The target was protein her-1 from Spirurina.

Target sequence: MHRVAFVGSLILIALPLTFTKPPQYAVEKCCGTKHADCCMESIRFSRPLHCDTMELRSKITIIDCIQSEMYGFAQLSALNFTDVTCCDVFADNDNDAESECENVCVAVMQMAGLRNDRKLRKIKTCMKRNPLYRCFLRCVQWNHESSAAFVFEEHCSWRNKMLPGKLYLGDELRV

Starting nanobody (numbered sequentially, not by an antibody scheme): QVQLQESGGGLVQPGGSLRLSCAASGTITDLNSMGWYRQAPGKERELVASIGYFDITSYAESVEGRFTISRDNVKNTLYLQMNSLKPEDTAMYYCRDHRSNSWGQGTQVTVSS

Computed backbone of the complex, before any changes:
Amino acid sequence: MHRVAFVGSLILIALPLTFTKPPQYAVEKCCGTKHADCCMESIRFSRPLHCDTMELRSKITIIDCIQSEMYGFAQLSALNFTDVTCCDVFADNDNDAESECENVCVAVMQMAGLRNDRKLRKIKTCMKRNPLYRCFLRCVQWNHESSAAFVFEEHCSWRNKMLPGKLYLGDELRV
Amino acid sequence: QVQLQESGGGLVQPGGSLRLSCAASGTITDLNSMGWYRQAPGKERELVASIGYFDITSYAESVEGRFTISRDNVKNTLYLQMNSLKPEDTAMYYCRDHRSNSWGQGTQVTVSS
Repeated sequence: MHRVAFVGSLILIALPLTFTKPPQYAVEKCCGTKHADCCMESIRFSRPLHCDTMELRSKITIIDCIQSEMYGFAQLSALNFTDVTCCDVFADNDNDAESECENVCVAVMQMAGLRNDRKLRKIKTCMKRNPLYRCFLRCVQWNHESSAAFVFEEHCSWRNKMLPGKLYLGDELRV
Repeated sequence: QVQLQESGGGLVQPGGSLRLSCAASGTITDLNSMGWYRQAPGKERELVASIGYFDITSYAESVEGRFTISRDNVKNTLYLQMNSLKPEDTAMYYCRDHRSNSWGQGTQVTVSS
């Protein structure tokens, strides 16, 4: 049942509890004593990781560490924190008024305690019909399959101000 | 709206180095996604390097290992350090802020004997 792509992640099993380490363990291993309260707040309340004295590079490392310790490696989705660069697909887009989806994307990617399939759902639904979501997924797939930089003007067709006519390739990440 | 101005281009011999600068009129943070692009005569403009959220960087394969993108949020300046330059790197170089879709006017880099 935990293999059913887990729209419900139940295991009767319900179980993610038996396969997910307690948040306290992840915080101790990934954040140390200095950032423990801040990390626990991010996990417990599903908030972006926002610690007063934490350097930005440490933030990236800590988020990936927490995800790995709480949920395991590629069990639910292939999304990594470095895929936050793919939020850039929203930045160069006149249809993302007031940067609503860009901001949602960057925020949810920083939520250390939020499972990756839930992050993807929040990004997909940042507006009622999100035509840019498929471009985000294409960017994520590109990053996992290629060492070359993703160029959304070349690889996305929805509104390429420089390179019109690129095609979507799919709409879900594979596990 | 951010205004961008490139500088630091010039003529250099193969194997030489240049450092390009892009001064921004607005505040730059680690939440700004920015990039360096280049356009050689008769070719389409291409991405050279980008620096995104939290200073995560990416490079075109043709420049990886030779070029380094960075930014200074105090000076509101984006940089491109270019080492081991080749004649193929000859182009007009542009900086871009992705959120505002603002471009600089460009700075010429010429690599020749």

All structures and effects on binding here were predicted by computer, not measured.

The first candidate was S33K+F54E+Y59Q+R99G. In the binder, S33 (CDR1) hydrogen-bonded to target D88, F54 (CDR2) lay against target L56, F81, V84, V106 and Q110, and Y59 (CDR2) grazed the surface near target A149. R99 (CDR3) made a salt bridge to target E102 and a hydrogen bond to N103. With these substitutions, the binder was predicted to hold the target far less firmly. No reliable pose emerged, but putting a charge into a greasy patch while deleting a salt bridge was a plausible cause. The starting design remained the template.

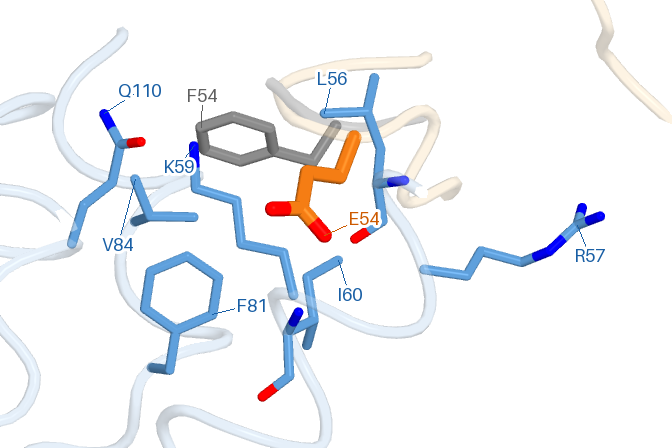
F54E laid onto the starting pose near target L56, F81, V84 and Q110, with the old side chain gray, the new one orange and target residues blue. Each close-up shows one of several predicted models, with close polar atoms joined by dashes; the text counts only contacts that most of the models share.

Next came L31N+I56F+H98R. Binder L31 (CDR1) skimmed target V106, I56 (CDR2) rested on target I60 and T85, and H98 (CDR3) hydrogen-bonded to target D88. In the model, this binder appeared to bind more tightly, and it became the template. F56 spread across target L56, I60, F81, T82, V84 and T85. R98 formed salt bridges with target D88 and E153, bonded to the D88 backbone and leaned on F152, while N31 made little contact. Binder R99 also gained contacts along target F90 to N93. Fuller hydrophobic coverage and better charge pairing could both have helped.

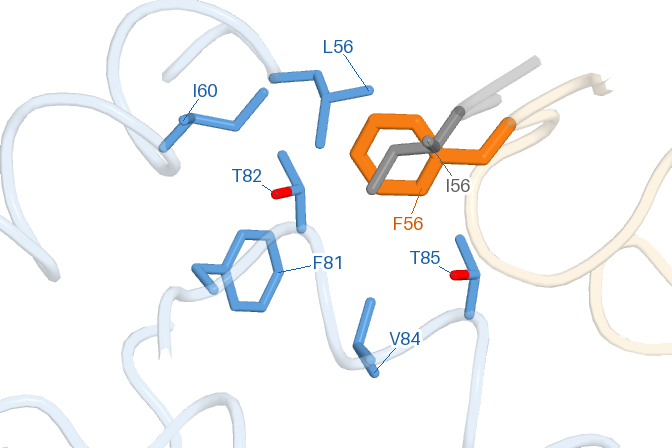
I56F beside target L56, I60, F81, T82, V84 and T85.

Y53W+F56N+R99L changed the new F56, along with binder Y53 (CDR2), which sat against target C87, D88, E102 and V106 and hydrogen-bonded to E102. R99 by now had salt bridges to target D96 and E102 and hydrogen bonds to F90, N93 and S99. The result was a binder with a far weaker predicted grip than the template. Its placement was uncertain, but the likely trouble was mismatched chemistry: a polar residue facing the greasy patch and a greasy one facing the acidic loop.

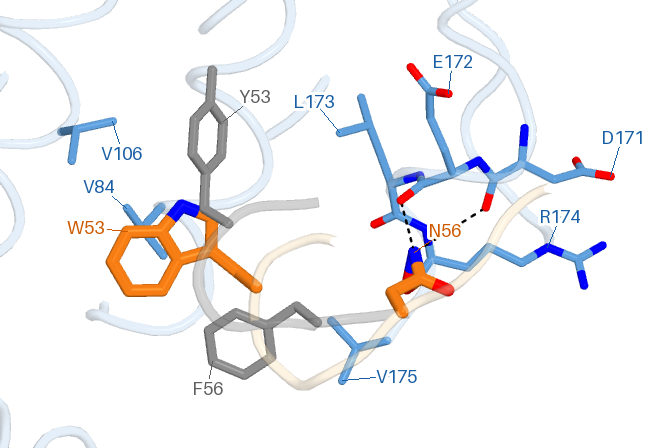
Y53W and F56N, with target V84, V106 and D171 to V175.

F54H was tested alone, replacing the binder ring that lay on target L56, F81, V84 and Q110. The predicted affinity fell. Of those partners, H54 kept only L56. Binder Y53 shifted toward target Q110 and away from C87 and D88, and binder S33 lost its hydrogen bond. This suggested that being aromatic was not enough at position 54, and that the patch preferred a larger, less polar ring.

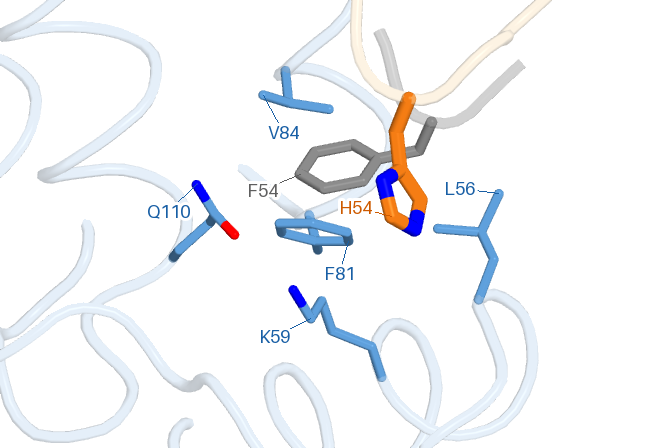
F54H near target L56, K59, F81, V84 and Q110.

F54T+R98Q+R99L+S100N combined another change at that ring with changes in CDR3. There, binder R98 paired with target D88 and E153, R99 paired with target D96 and E102, and S100 only brushed target N93. The modelled binder held the target much less firmly and had no dependable pose. Losing both positive charges against an acidic surface, together with the ring, probably removed too much at once.

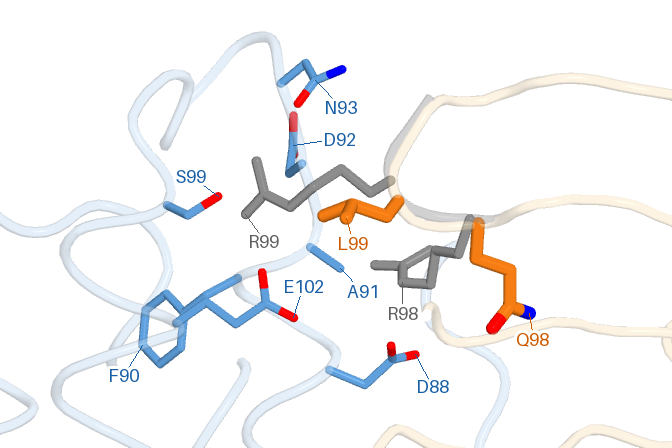
R99L and R98Q laid onto the template's pose, near target D88, F90 to N93, S99 and E102.

R99W changed only the binder arginine that bonded along the target's F90 to S99 stretch and reached E102. With it, the binder appeared in the prediction to bind far less tightly, and it could not be placed with confidence. Tryptophan is large, but it has no charge and little of arginine's capacity for hydrogen bonding. As a lone substitution, it was good evidence that this site depended on more than bulk.

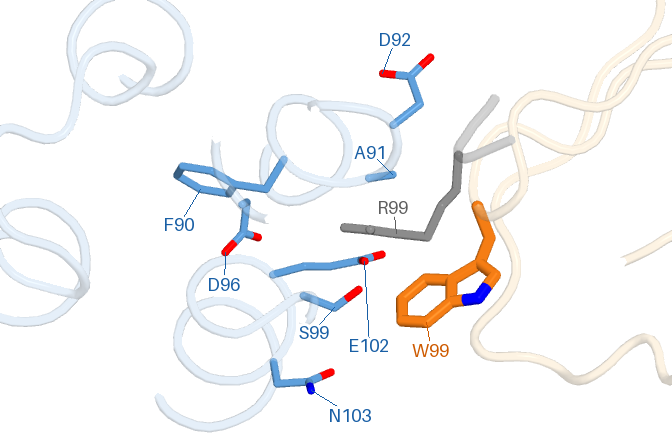
R99W among target F90, A91, D92, D96, S99, E102 and N103.

Y53R+F54L+R98K+R99Y replaced the binder's tyrosine beside target E102 and V106, its ring on target L56 and F81, and both arginines facing the target's acidic residues. This yielded a binder expected to grip far less firmly than the template, with no trustworthy pose. Losing R99 might have been enough, so the candidate said little about whether leucine could serve at 54 or lysine at 98.

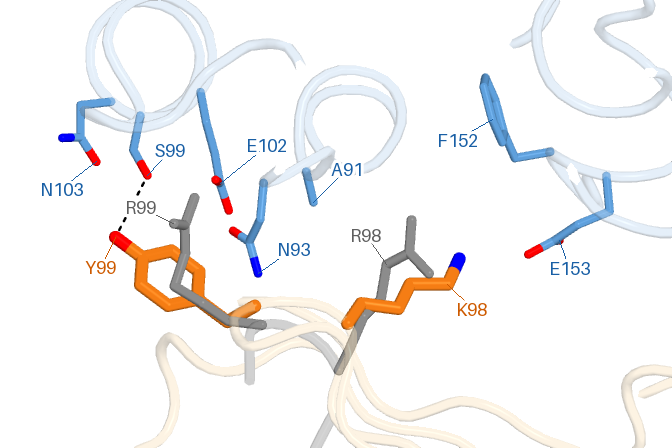
R99Y and R98K, with target A91, N93, S99, E102, F152 and E153.

Y53H on its own replaced the binder tyrosine that touched target C87, D88 and V106 and hydrogen-bonded to E102. The computed affinity rose, and this candidate became the template. H53 still lay against target E102 and V106 and now hydrogen-bonded to both D88 and E102, although binder S33 gave up its bond to D88. A compact ring with polar nitrogens seemed to fit well between the acids. The same residue type had been unfavorable next door at 54, where the surroundings were greasier.

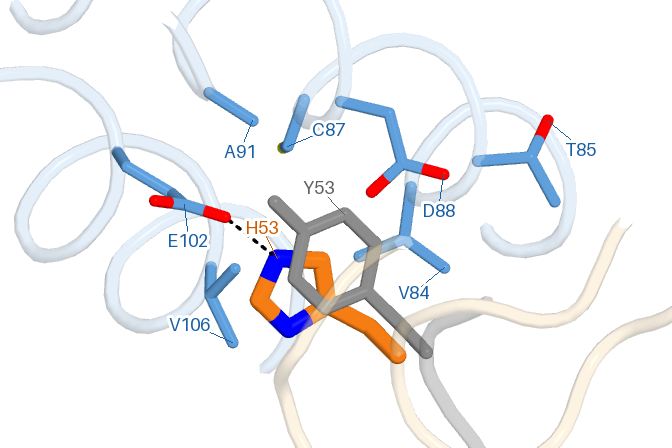
Y53H near target V84, C87, D88, A91, E102 and V106.

In T29E+N32K+S33V+S100T, the binder's CDR1 residues T29 and N32 had no lasting target contact, S33 rested on target D88, and S100 grazed target N93. The binder was predicted to hold the target more firmly, so all of these substitutions went into the template. V33 reached target A91 as well as D88, while E29 and K32 stayed clear and T100 remained marginal. Valine's extra nonpolar contact was the most visible explanation, though it was not tested separately.

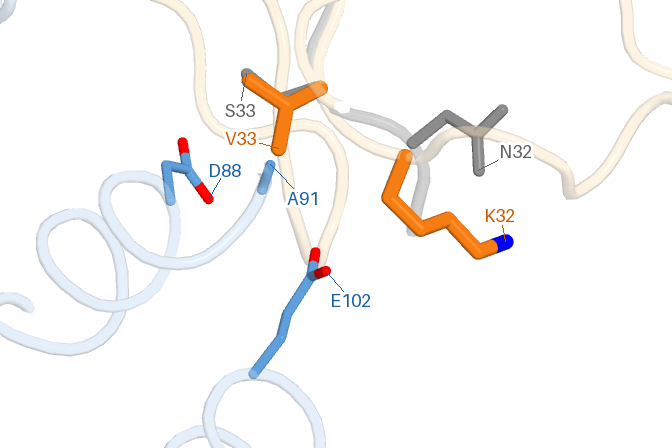
S33V and N32K, with target D88, A91 and E102.

V33N+F56M+R99H altered that valine on target D88 and A91, the binder ring covering target L56, I60, T82, V84 and T85, and the arginine in the acidic loop. The modelled binder appeared to bind less tightly. N33 hydrogen-bonded to target D88 but lost A91, and M56 kept much of the hydrophobic coverage. H99 hydrogen-bonded to target E102, but the salt bridges and the bonds to F90, D96 and S99 were gone. That thinner network was probably a large part of the cost.

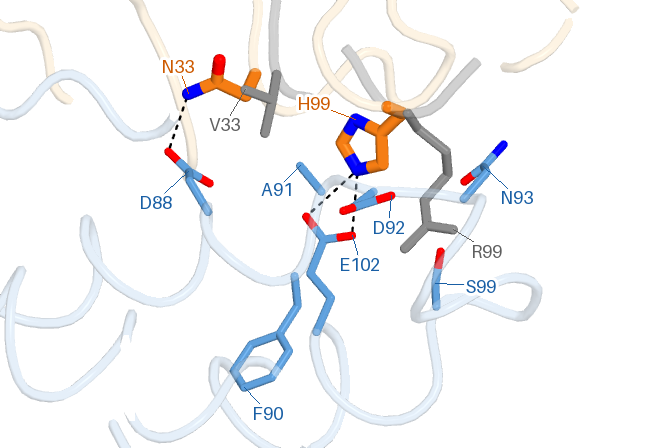
R99H and V33N near target D88, F90 to N93, S99 and E102.

V33K+H53A+F56L+T100G again changed binder V33 and F56, plus H53, which bonded to target E102 and lay on V106, and T100 at the edge of target N93. It gave a binder with a much weaker computed grip than the template. K33 formed a salt bridge with target D88 but lost A91. A53 scarcely reached the target, the leucine at binder 56 touched only target L56 and T85, and G100 stayed peripheral. The new salt bridge apparently could not make up for the shrunken CDR2 side chains.

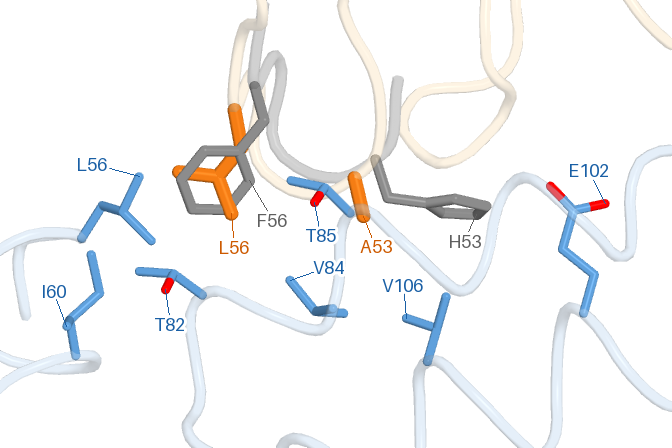
F56L and H53A, with target L56, I60, T82, V84, T85, E102 and V106.

H53R+Y59V+R96H+R98Y touched the binder's histidine at target E102, Y59 at the fringe of target A149, and R96 (CDR3), which made a salt bridge to target E153. In this template, R98 bonded to the target's D88 backbone and lay against A91 and F152. The predicted affinity fell sharply, and no reliable pose was found. Removing the arginines near E153 or crowding position 53 could each have been responsible.

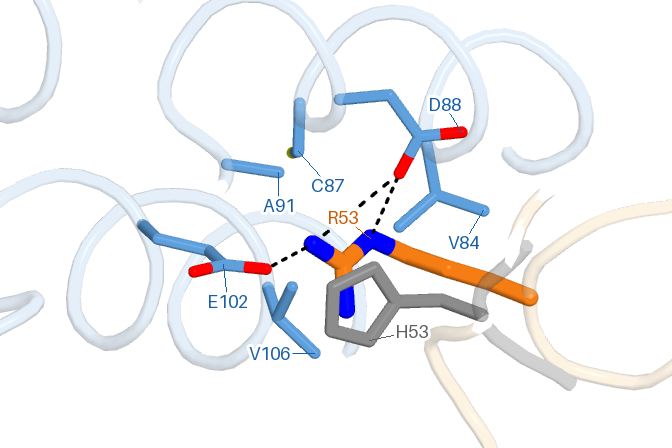
H53R near target V84, C87, D88, A91, E102 and V106.

N31F+V33A+Y59L+R98N paired changes at marginal binder positions, N31 near target E102 and Y59 near A149, with changes at V33 and R98, which both touched target A91. The binder was predicted to hold the target less firmly. F31 and L59 remained marginal, A33 kept only target D88, and N98 lost the backbone bond and F152, just brushing A91. The shorter side chains at 33 and 98 most likely lacked the necessary reach.

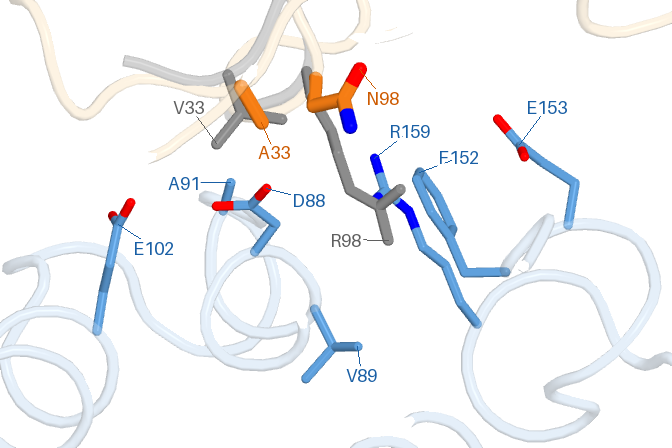
R98N and V33A, with target D88, V89, A91, E102, F152 and E153.

V33S+H53I+F56L replaced the binder's valine on target D88 and A91, its histidine bonded to E102, and its ring over the patch around I60 and V84. In the model, it appeared to bind far less tightly, and the pose moved. S33 lost target A91, while I53 lay against target C87, D88 and V106 without the bond to E102. Leucine at 56 again reached only target L56 and T85. Nonpolar contact alone seemed a poor replacement for H53, although the other losses clouded that reading.

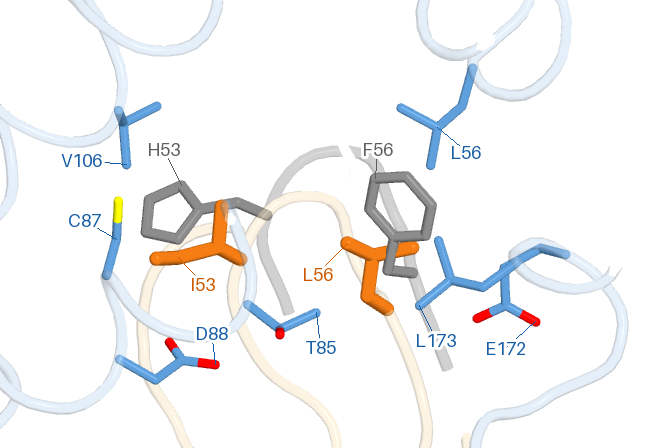
F56L and H53I, with target L56, T85, C87, D88, V106, E172 and L173.

G52A+S58K+R98M changed the binder's CDR2 residues G52 and S58, which lightly touched target D88 and A149 respectively, and R98, with its hold on the target's D88 backbone, A91 and F152. This yielded a binder predicted to grip far less firmly than the template. A52 added little and K58 settled against target A149, but M98 only grazed A91. Methionine is long yet cannot donate a side-chain hydrogen bond, suggesting that position 98 needed polarity as well as reach. Replacing the glycine might also have strained CDR2.

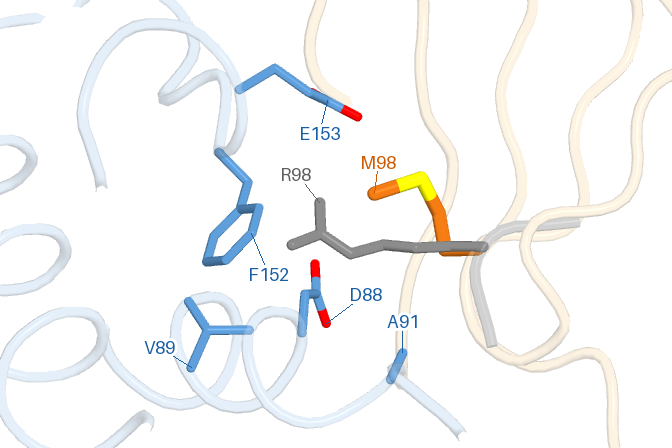
R98M near target D88, V89, A91, F152 and E153.

T100S restored the original residue at a binder position that only skimmed target N93. The computed affinity stayed about where it was, and the template kept T100. S100 made the same glancing contact, and binder R99 picked up a backbone hydrogen bond to target N93. The earlier gain from T29E+N32K+S33V+S100T therefore probably came from CDR1.

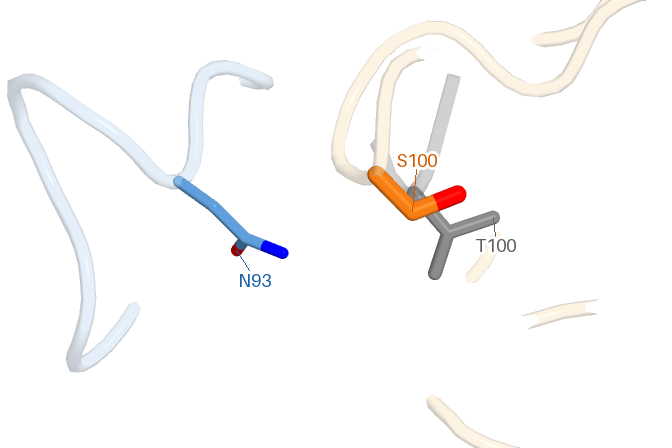
T100S beside target N93.

G52Y+Y59D+R99Y replaced binder G52 and Y59, in light contact with target D88 and A149 respectively, and R99, with its salt bridges to target D96 and E102. The binder was predicted to hold the target far less firmly. Y52 gained contact with target T85 and D88, D59 stayed marginal, and binder V33 lost target A91. Y99 kept only contact with target A91 and a hydrogen bond to S99. As with R99W, an aromatic ring seemed unable to replace the charged network.

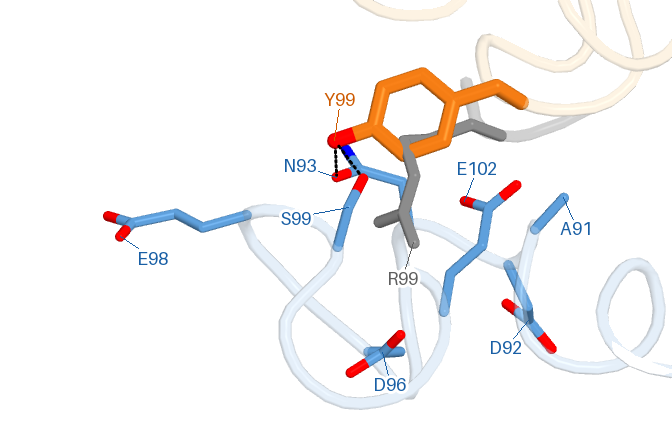
R99Y among target A91, D92, N93, D96, E98, S99 and E102.

The best design overall carried T29E+L31N+N32K+S33V+Y53H+I56F+H98R+S100T. It had a confidently modelled interface and was predicted to bind far better than the starting nanobody.

Final sequence: QVQLQESGGGLVQPGGSLRLSCAASGTIEDNKVMGWYRQAPGKERELVASIGHFDFTSYAESVEGRFTISRDNVKNTLYLQMNSLKPEDTAMYYCRDRRTNSWGQGTQVTVSS

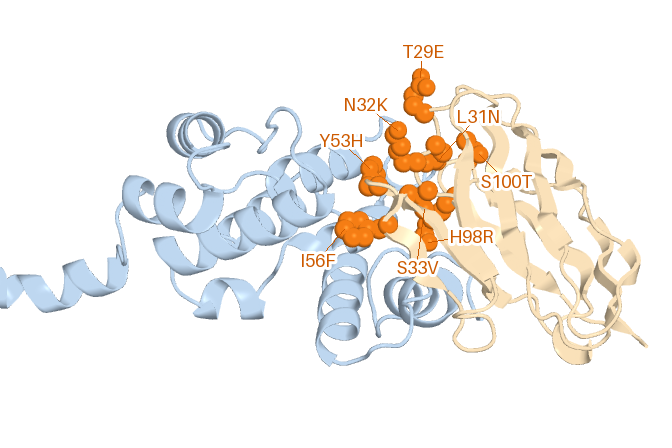
The whole final complex, with the target pale blue, the binder pale orange and the side chains that differ from the start as orange spheres.

For this target, the predictions favored a hydrophobic CDR2 and a positively charged CDR3. Phenylalanines at binder 54 and 56 covered the helical patch around target L56, I60, F81 and V84. Beside them, a compact polar histidine at 53 bonded to target E102, and valine at 33 added modest contact with target D88 and A91.

In CDR3, the models favored arginine at 99 for target D96, E102 and the neighboring loop, and at 98 for the target's D88 backbone and F152. Binder R96 and framework Y37 engaged target E153, and framework L47 rested on target V151, though none of these was tested alone. Binder 100 accepted serine or threonine.

The predictions argued against smaller or more polar side chains at 54 and 56, giving up the hydrogen bond at 53, and replacing the CDR3 arginines, above all R99. The single-substitution evidence was at 53, 54, 99 and 100, and the other preferences were inferred from combinations.